Student: The target is a four helix bundle protein from Marinilabiliales: MKNYPHSSFFDFESLELYKKSLDFTDFVYDLIIRFPKEERFELGSQLNRAATSISLNIAEGCGESIPLSLRYLRIVRGSIRECLASSTIAFRRNYIDEQSYIEARTSLTELSKLAAGYKKFLNRKLNK

The starting nanobody is: QVQLQESGGGLVQAGGSLRLSCAASGNIFSINAMGWYRQAPGKEREFVAGILGVLIFYADSVKGRFTISRDNAKNTVYLQMNSLKPEDTAVYYCAAALYTAPGRYWGQGTQVTVSS

The predicted pose of the binder on its target:
């Protein structure tokens, strides 16, 4: 972690949700290399797209009005669910082992909880 | 929206070489992955080679003979095909996956014919 001022120049960079979403994109690359080569472009590219979408939509929404930020969080939630579905398919087809699948589920659960917490924060700002 | 245009196909003798190009236009920054598929008459379309971020991968049938590469300045992906065999005869399709939407976008295809 760099020695920023208390808030970073780009506001979303300090969000725990954003930082953890980047960690998940790195983890997804580690999953994809375990897929059969043909599947890396198929299921792998689908998983990569969904994982990247989490980070991009957090960043895009962070500078918007609260109603629009909440709409971006819905996209984030959808992308998290898509990542879980793709990881589950990979596990069922034996492309990844159970430990890797459990790690994926753990990371995605954490992202879901962080997104829910950020949603609550934004809703409180609307009411106050 | 992206558009893909293949070129470079043709007729070549066994053992020869061809280089296919796939030029991408439109919203090129939305592209997540690009690659090549092929379809021989009466067969299903099959994966040949792909680039996803920094990852490059090949079907076993072409590994060591085909090389995929990218020229970001031209928004073009290439497939260098060496040591061509009659079995490589097919229509070759460029494909792209986007960050912004599920599914794949296809070019119109370019015919590669390898004579014995």
């Amino acid at each position: 972690m760099k020695n920023y001022p208390h808030s970073s120049f780009f506001d979303f960079e300090s969000l725990e949700l954003y930082k953890k979403s980047l960690d998940f994109t790195d983890f997804v690359y580690d999953l994809i290399i375990r897929f059969p080569k043909e599947e890396r472009f198929e299921l792998g590219s689908q998983l990569n797209r969904a994982a990247t979408s989490i980070s991009l939509n957090i960043a895009e929404g962070c500078g918007e009005s609260i109603p629009l930020s909440l709409r971006y969080l819905r996209i984030v939630r959808g992308s998290i669910r898509e990542c879980l579905a793709s990881s589950t398919i990979a596990f069922r087809r034996n492309y990844i082992d159970e430990q890797s699948y459990i790690e994926a589920r753990t990371s995605l659960t954490e992202l879901s909880k962080l997104a829910a917490g950020y949603k609550k924060f934004l809703n409180r700002k609307l009411n106050k | 929206q992206v558009q893909l245009q293949e070129s470079g196909g043709g007729l070549v003798q066994a053992g020869g070489s061809l280089r296919l190009s796939c030029a991408a236009s439109g919203n090129i920054f939305s592209i997540n992955a690009m690659g090549w598929y092929r379809q021989a008459p009466g067969k299903e379309r099959e994966f040949v080679a792909g680039i996803l971020g920094v990852l490059i991968f090949y079907a076993d049938s072409v590994k060591g003979r085909f090389t995929i590469s990218r020229d970001n300045a031209k928004n073009t992906v290439y497939l260098q095909m060496n040591s061509l065999k009659p079995e490589d005869t097919a229509v070759y399709y460029c494909a792209a996956a986007l960050y912004t939407a599920p599914g794949r976008y296809w070019g119109q295809g370019t015919q590669v014919t390898v004579s014995s």

How does it sit?

Tutor: All structures and binding effects here come from computation rather than measurement. Numbering is sequential along each chain, not by antibody convention. The binder's Ala33, Tyr37, Phe47, Phe57 and Ala95 gather around Phe41, on a target loop. Its Asn32, Leu52 and Tyr99 meet the helix carrying Ser45, Asn48 and Thr52. Binder Asp60 and Arg104 form salt bridges with target Lys37 and Glu42, respectively.

Student: The first round makes F57Q and R104K. Binder Phe57 rests against the target's Arg40 and Phe41, and Arg104 pairs with Glu42. What happens?

Tutor: The variant is predicted to bind more weakly, with no reliable placement. Losing the aromatic contact may matter, but the two mutations can't be separated.

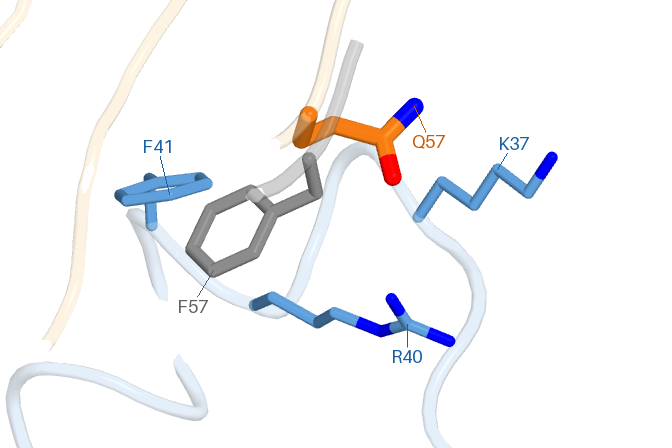
F57Q near target Lys37, Arg40 and Phe41, with the old side chain gray, the new one orange and target residues blue. The close-ups each come from a single predicted structure, whose polar contacts are dashed; some don't hold up in repeat predictions, and the text doesn't count them.

Student: What about V54D with A101S? Val54 grazes target Tyr29, and Ala101 grazes target Arg49.

Tutor: Predicted binding is weaker, and the pose is uncertain. Such faint contacts don't explain it.

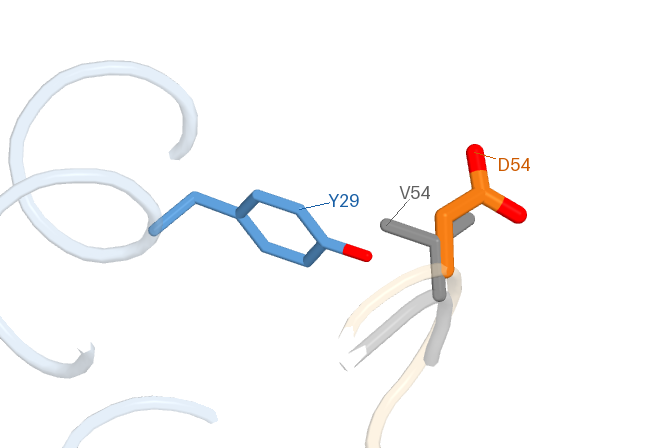
V54D beside target Tyr29.

Student: And A101S with L52N, where CDR2's Leu52 lies against target Ser45 and Asn48?

Tutor: This pair is also expected to bind more weakly, without a dependable pose. Asparagine may lose useful nonpolar contact, though A101S could contribute.

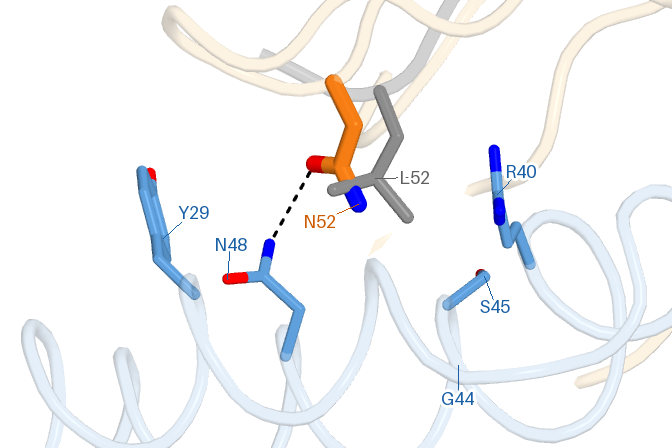
L52N among target Tyr29, Ser45 and Asn48.

Student: Next come N32T and A97E. In CDR1, Asn32 hydrogen-bonds to target Asn48 and the Ser45 backbone. In CDR3, Ala97 just brushes Ser45.

Tutor: The design is predicted to bind far more tightly and becomes the incumbent, our best so far. Thr32 settles against target Thr52, while Glu97 hydrogen-bonds to Ser45. Binder Tyr99 leaves Thr52 for Ser53 and gains a backbone hydrogen bond with Arg49. Glutamate's reach to the serine hydroxyl plausibly helps, but the credit belongs to the pair.

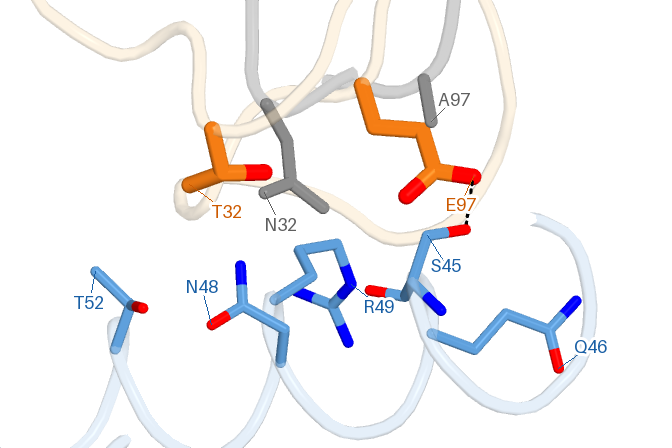
N32T and A97E along target Ser45, Asn48, Arg49 and Thr52.

Student: From there, L55Y, P102A and R104I? Leu55 touches target Tyr29 and Ile33, and Pro102 skims Arg49. Arg104 pairs with Glu42 and hydrogen-bonds to Ser45 and the Phe41 backbone.

Tutor: Much weaker binding is predicted, and no clear pose emerges. Isoleucine cannot make arginine's polar contacts, which is one possible cause among three mutations.

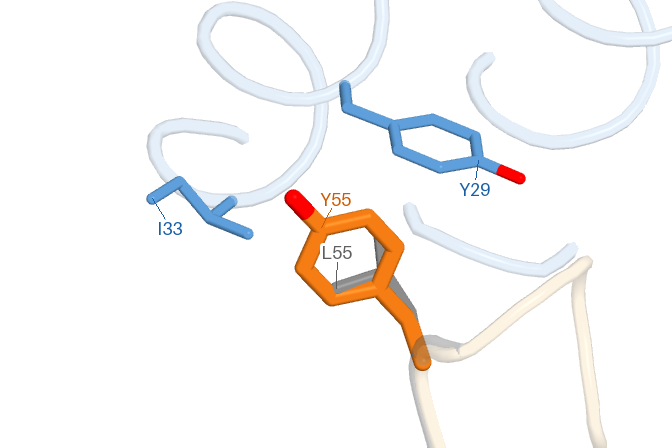
L55Y overlaid on the incumbent's pose, near target Tyr29 and Ile33.

Student: How about I51D and L98F? Ile51 only grazes target Phe41, and Leu98 target Arg49.

Tutor: They are predicted to weaken binding. Both new residues remain marginal, but binder Leu52 loses side-chain contact with Tyr29 and Asn48, and Tyr99 loses its bond to Arg49. Despite gains elsewhere, this suggests a costly shift in the loops.

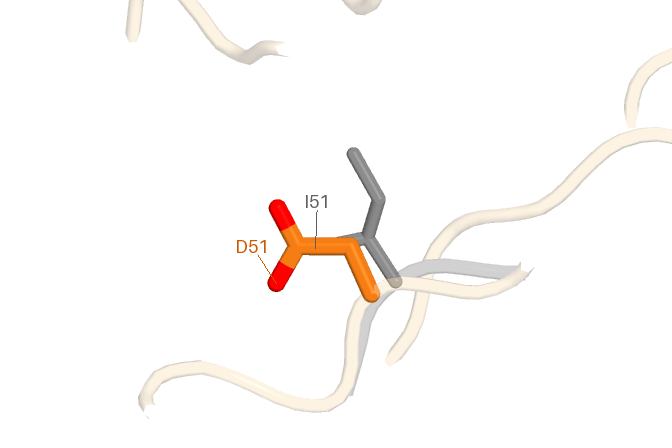
Close-up of I51D on the binder.

Student: Now V54D returns with F57E. Val54 currently leans on target Tyr29, and Phe57 on Ile32 and Arg40.

Tutor: This is predicted to bind more tightly, so both mutations carry forward. Glu57 forms a salt bridge with Arg40 and lies against Lys37 and Phe41, while Asp54 makes a backbone hydrogen bond with Tyr29. An acid seems suited to that basic patch. Since V54D also appeared in a losing variant, it can't be judged alone.

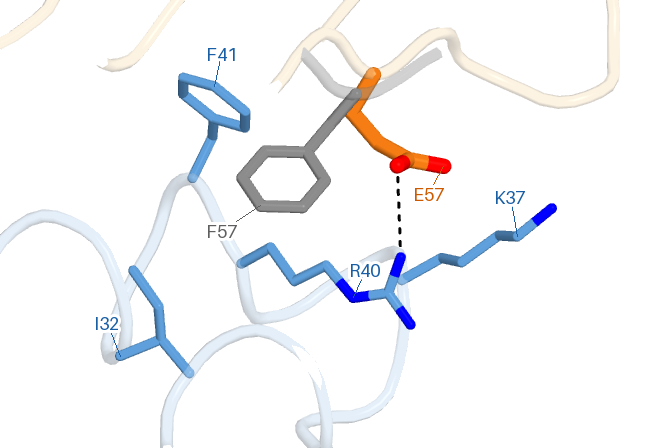
F57E among target Ile32, Lys37, Arg40 and Phe41.

Student: What of T32W and A101W? Thr32 sits against target Thr52, and Ala101 is at the fringe of Arg49.

Tutor: Computed binding is far weaker, with no trustworthy pose. One or both tryptophans may be too bulky beside this helix.

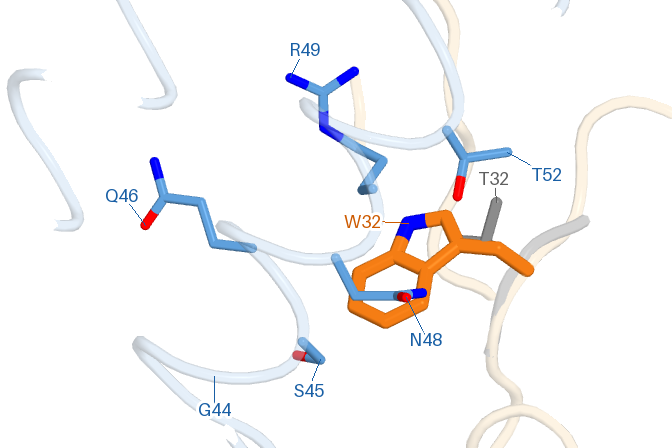
T32W overlaid on the incumbent's pose, near target Ser45, Asn48, Arg49 and Thr52.

Student: Then A33L, L52Y and Y99F. Ala33 brushes target Phe41, and Leu52 nestles among Tyr29, Ile32, Phe41, Ser45 and Asn48. Tyr99 lies along Thr52, Ser53 and Leu56, with backbone hydrogen bonds to Arg49 and Ser53.

Tutor: The trio is expected to bind much more weakly, and its placement is unresolved. Enlarging two residues near Phe41 may crowd it, though the lost tyrosine hydroxyl could also count.

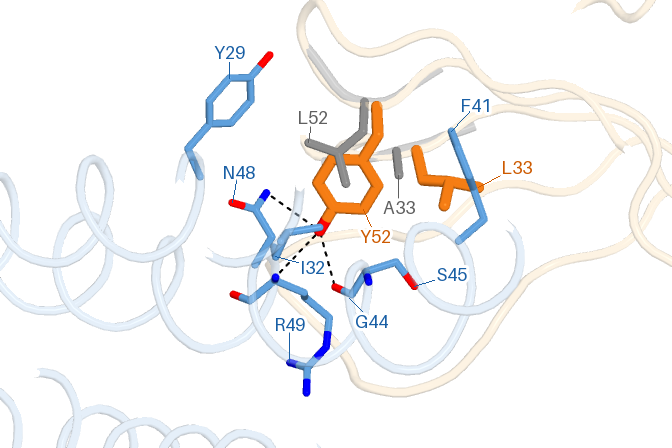
L52Y and A33L near target Tyr29, Ile32, Phe41, Ser45 and Asn48.

Student: And I51V, L52F and E57T? Ile51 skims target Phe41, Leu52 occupies that same hollow, and Glu57 pairs with Arg40.

Tutor: Again the prediction is much weaker binding. Phe52 keeps leucine's partners, but Thr57 has no salt bridge, and binder Leu55 loses Phe41. The missing charge is a likely contributor, and the larger ring may displace Leu55.

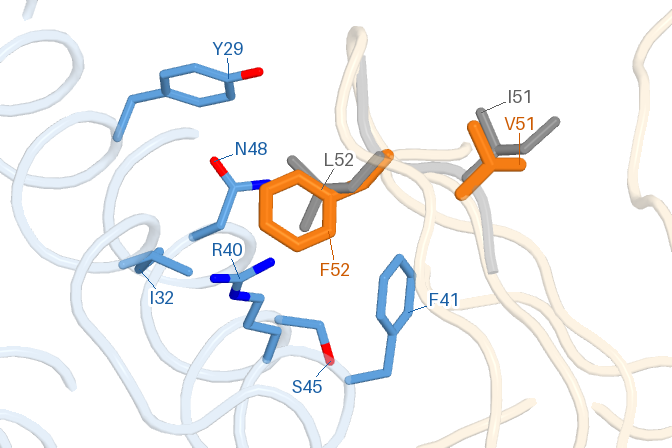
L52F and I51V near target Tyr29, Ile32, Phe41, Ser45 and Asn48.

Student: What about D54N and L55P? Both current residues make backbone hydrogen bonds with target Tyr29, and Leu55 also touches Phe41.

Tutor: Binding is predicted to be far weaker, with the pose in doubt. Proline lacks a backbone NH and restricts the chain, so it may distort CDR2.

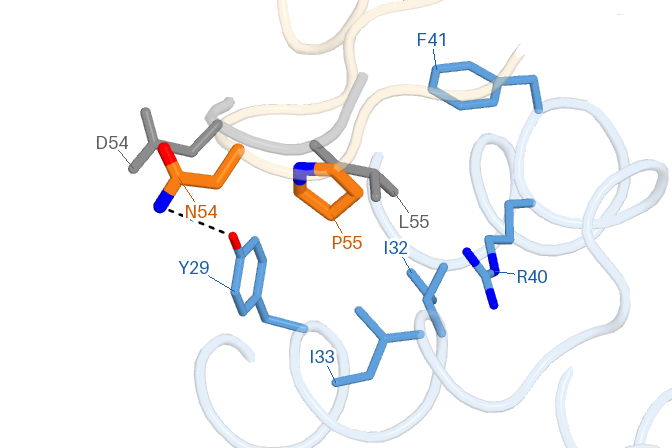
L55P and D54N near target Tyr29, Ile32, Arg40 and Phe41.

Student: Suppose L52F joins L98F, replacing the leucine in the hollow and the one grazing target Arg49?

Tutor: That is modelled as binding much more weakly, with no settled pose. Every variant with a ring at either position has lost, hinting at limited room, though none isolates the effect.

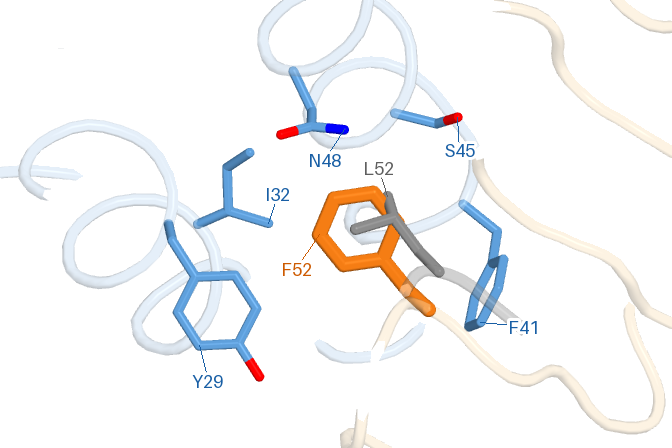
L52F among target Tyr29, Ile32, Phe41, Ser45 and Asn48.

Student: And L55S with R104K? Leu55 contacts target Tyr29 and Phe41, while Arg104 bonds to Glu42 and the Phe41 backbone.

Tutor: Weaker binding is predicted. Lys104 keeps both interactions, but Ser55 loses Phe41 and only brushes Tyr29. That points toward the missing leucine as the cost.

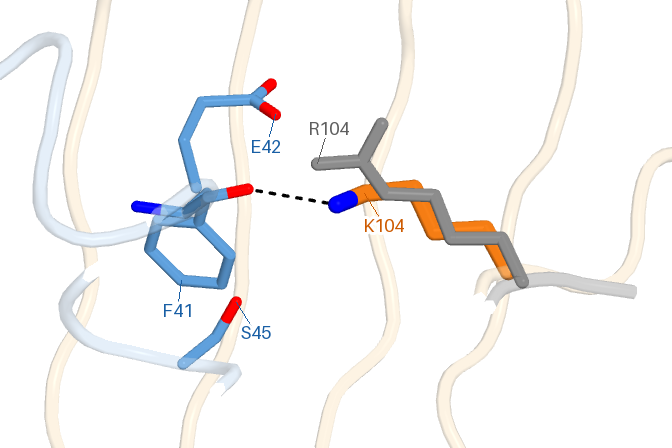
R104K beside target Phe41, Glu42 and Ser45.

Student: How do E97N and L98Y fare? Glu97 hydrogen-bonds to target Ser45, and Leu98 skims Arg49.

Tutor: They are predicted to bind far more weakly, and the model can't place the variant reliably. The shorter asparagine may miss Ser45, and position 98 again carries a ring.

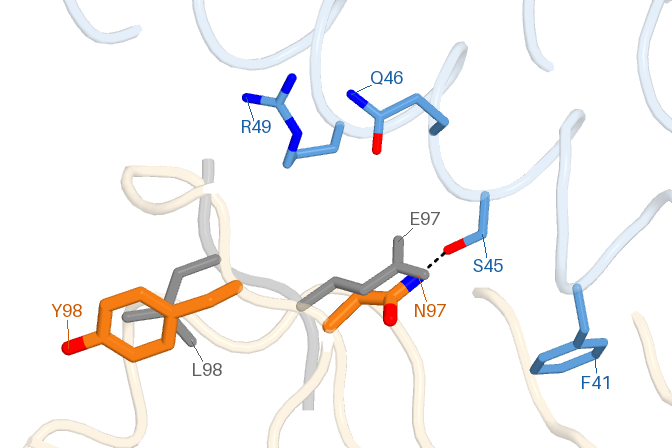
E97N and L98Y near target Ser45, Gln46 and Arg49.

Student: What about G53M, L98I and R104K? Gly53 grazes target Tyr29, Leu98 grazes Arg49, and Arg104 holds Glu42 and the Phe41 backbone.

Tutor: The combination is predicted to bind more tightly and becomes the incumbent. Met53 lies against Tyr29, while Ile98 stays peripheral. Lys104 keeps the backbone bond but lacks the salt bridge, and binder Tyr37 regains a hydrogen bond to Glu42. Asp54 loses its bond with Tyr29. Methionine covering the aromatic ring is a plausible gain, though it isn't isolated.

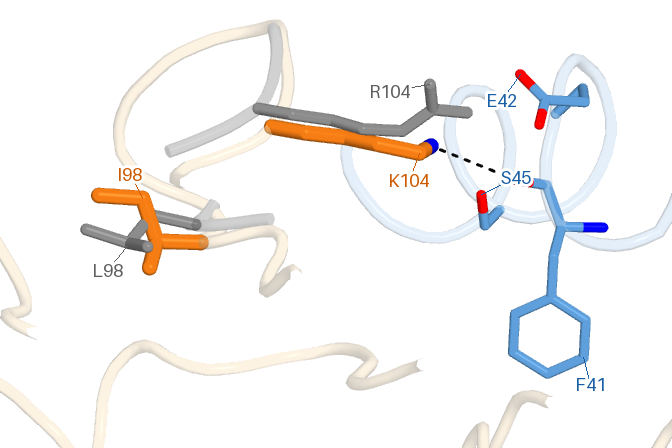
R104K and L98I near target Phe41, Glu42 and Ser45.

Student: Which design is best overall?

Tutor: That one, carrying N32T, G53M, V54D, F57E, A97E, L98I and R104K. Its modelled interface is confident, and it is predicted to bind far more tightly than the start: QVQLQESGGGLVQAGGSLRLSCAASGNIFSITAMGWYRQAPGKEREFVAGILMDLIEYADSVKGRFTISRDNAKNTVYLQMNSLKPEDTAVYYCAAEIYTAPGKYWGQGTQVTVSS

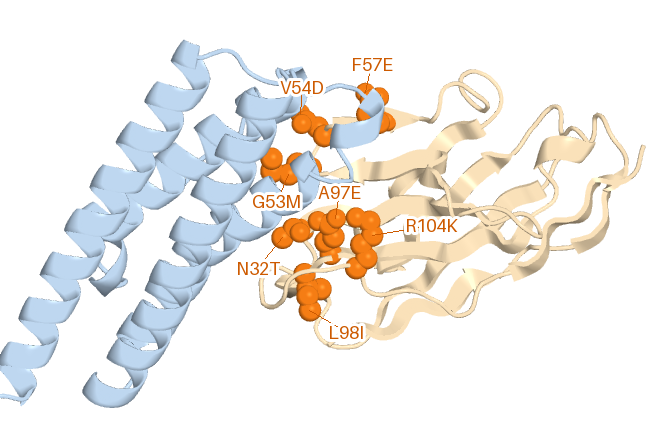
The whole final complex, with the target pale blue, the binder pale orange and side chains differing from the start as orange spheres.

Student: So what does this target want from a binder?

Tutor: The predictions favor flexible nonpolar side chains around the target's Tyr29 and Phe41: Leu52, Met53 and Leu55, with framework Phe47 alongside. They favor acids at binder positions 57 and 60, facing Arg40 and Lys37. Along the target helix, Glu97 reaches Ser45, a compact Thr32 meets Thr52, and Tyr99 spans Thr52 to Leu56 while hydrogen-bonding to Glu60. Tyr37 and a basic residue at 104 supply hydrogen bonds to the Phe41 loop.

They disfavor rings at binder positions 32, 52 and 98, replacing Leu52 or Leu55, and neutralizing Glu57 or Glu97. Every round changed several residues, so these preferences are inferred from combinations.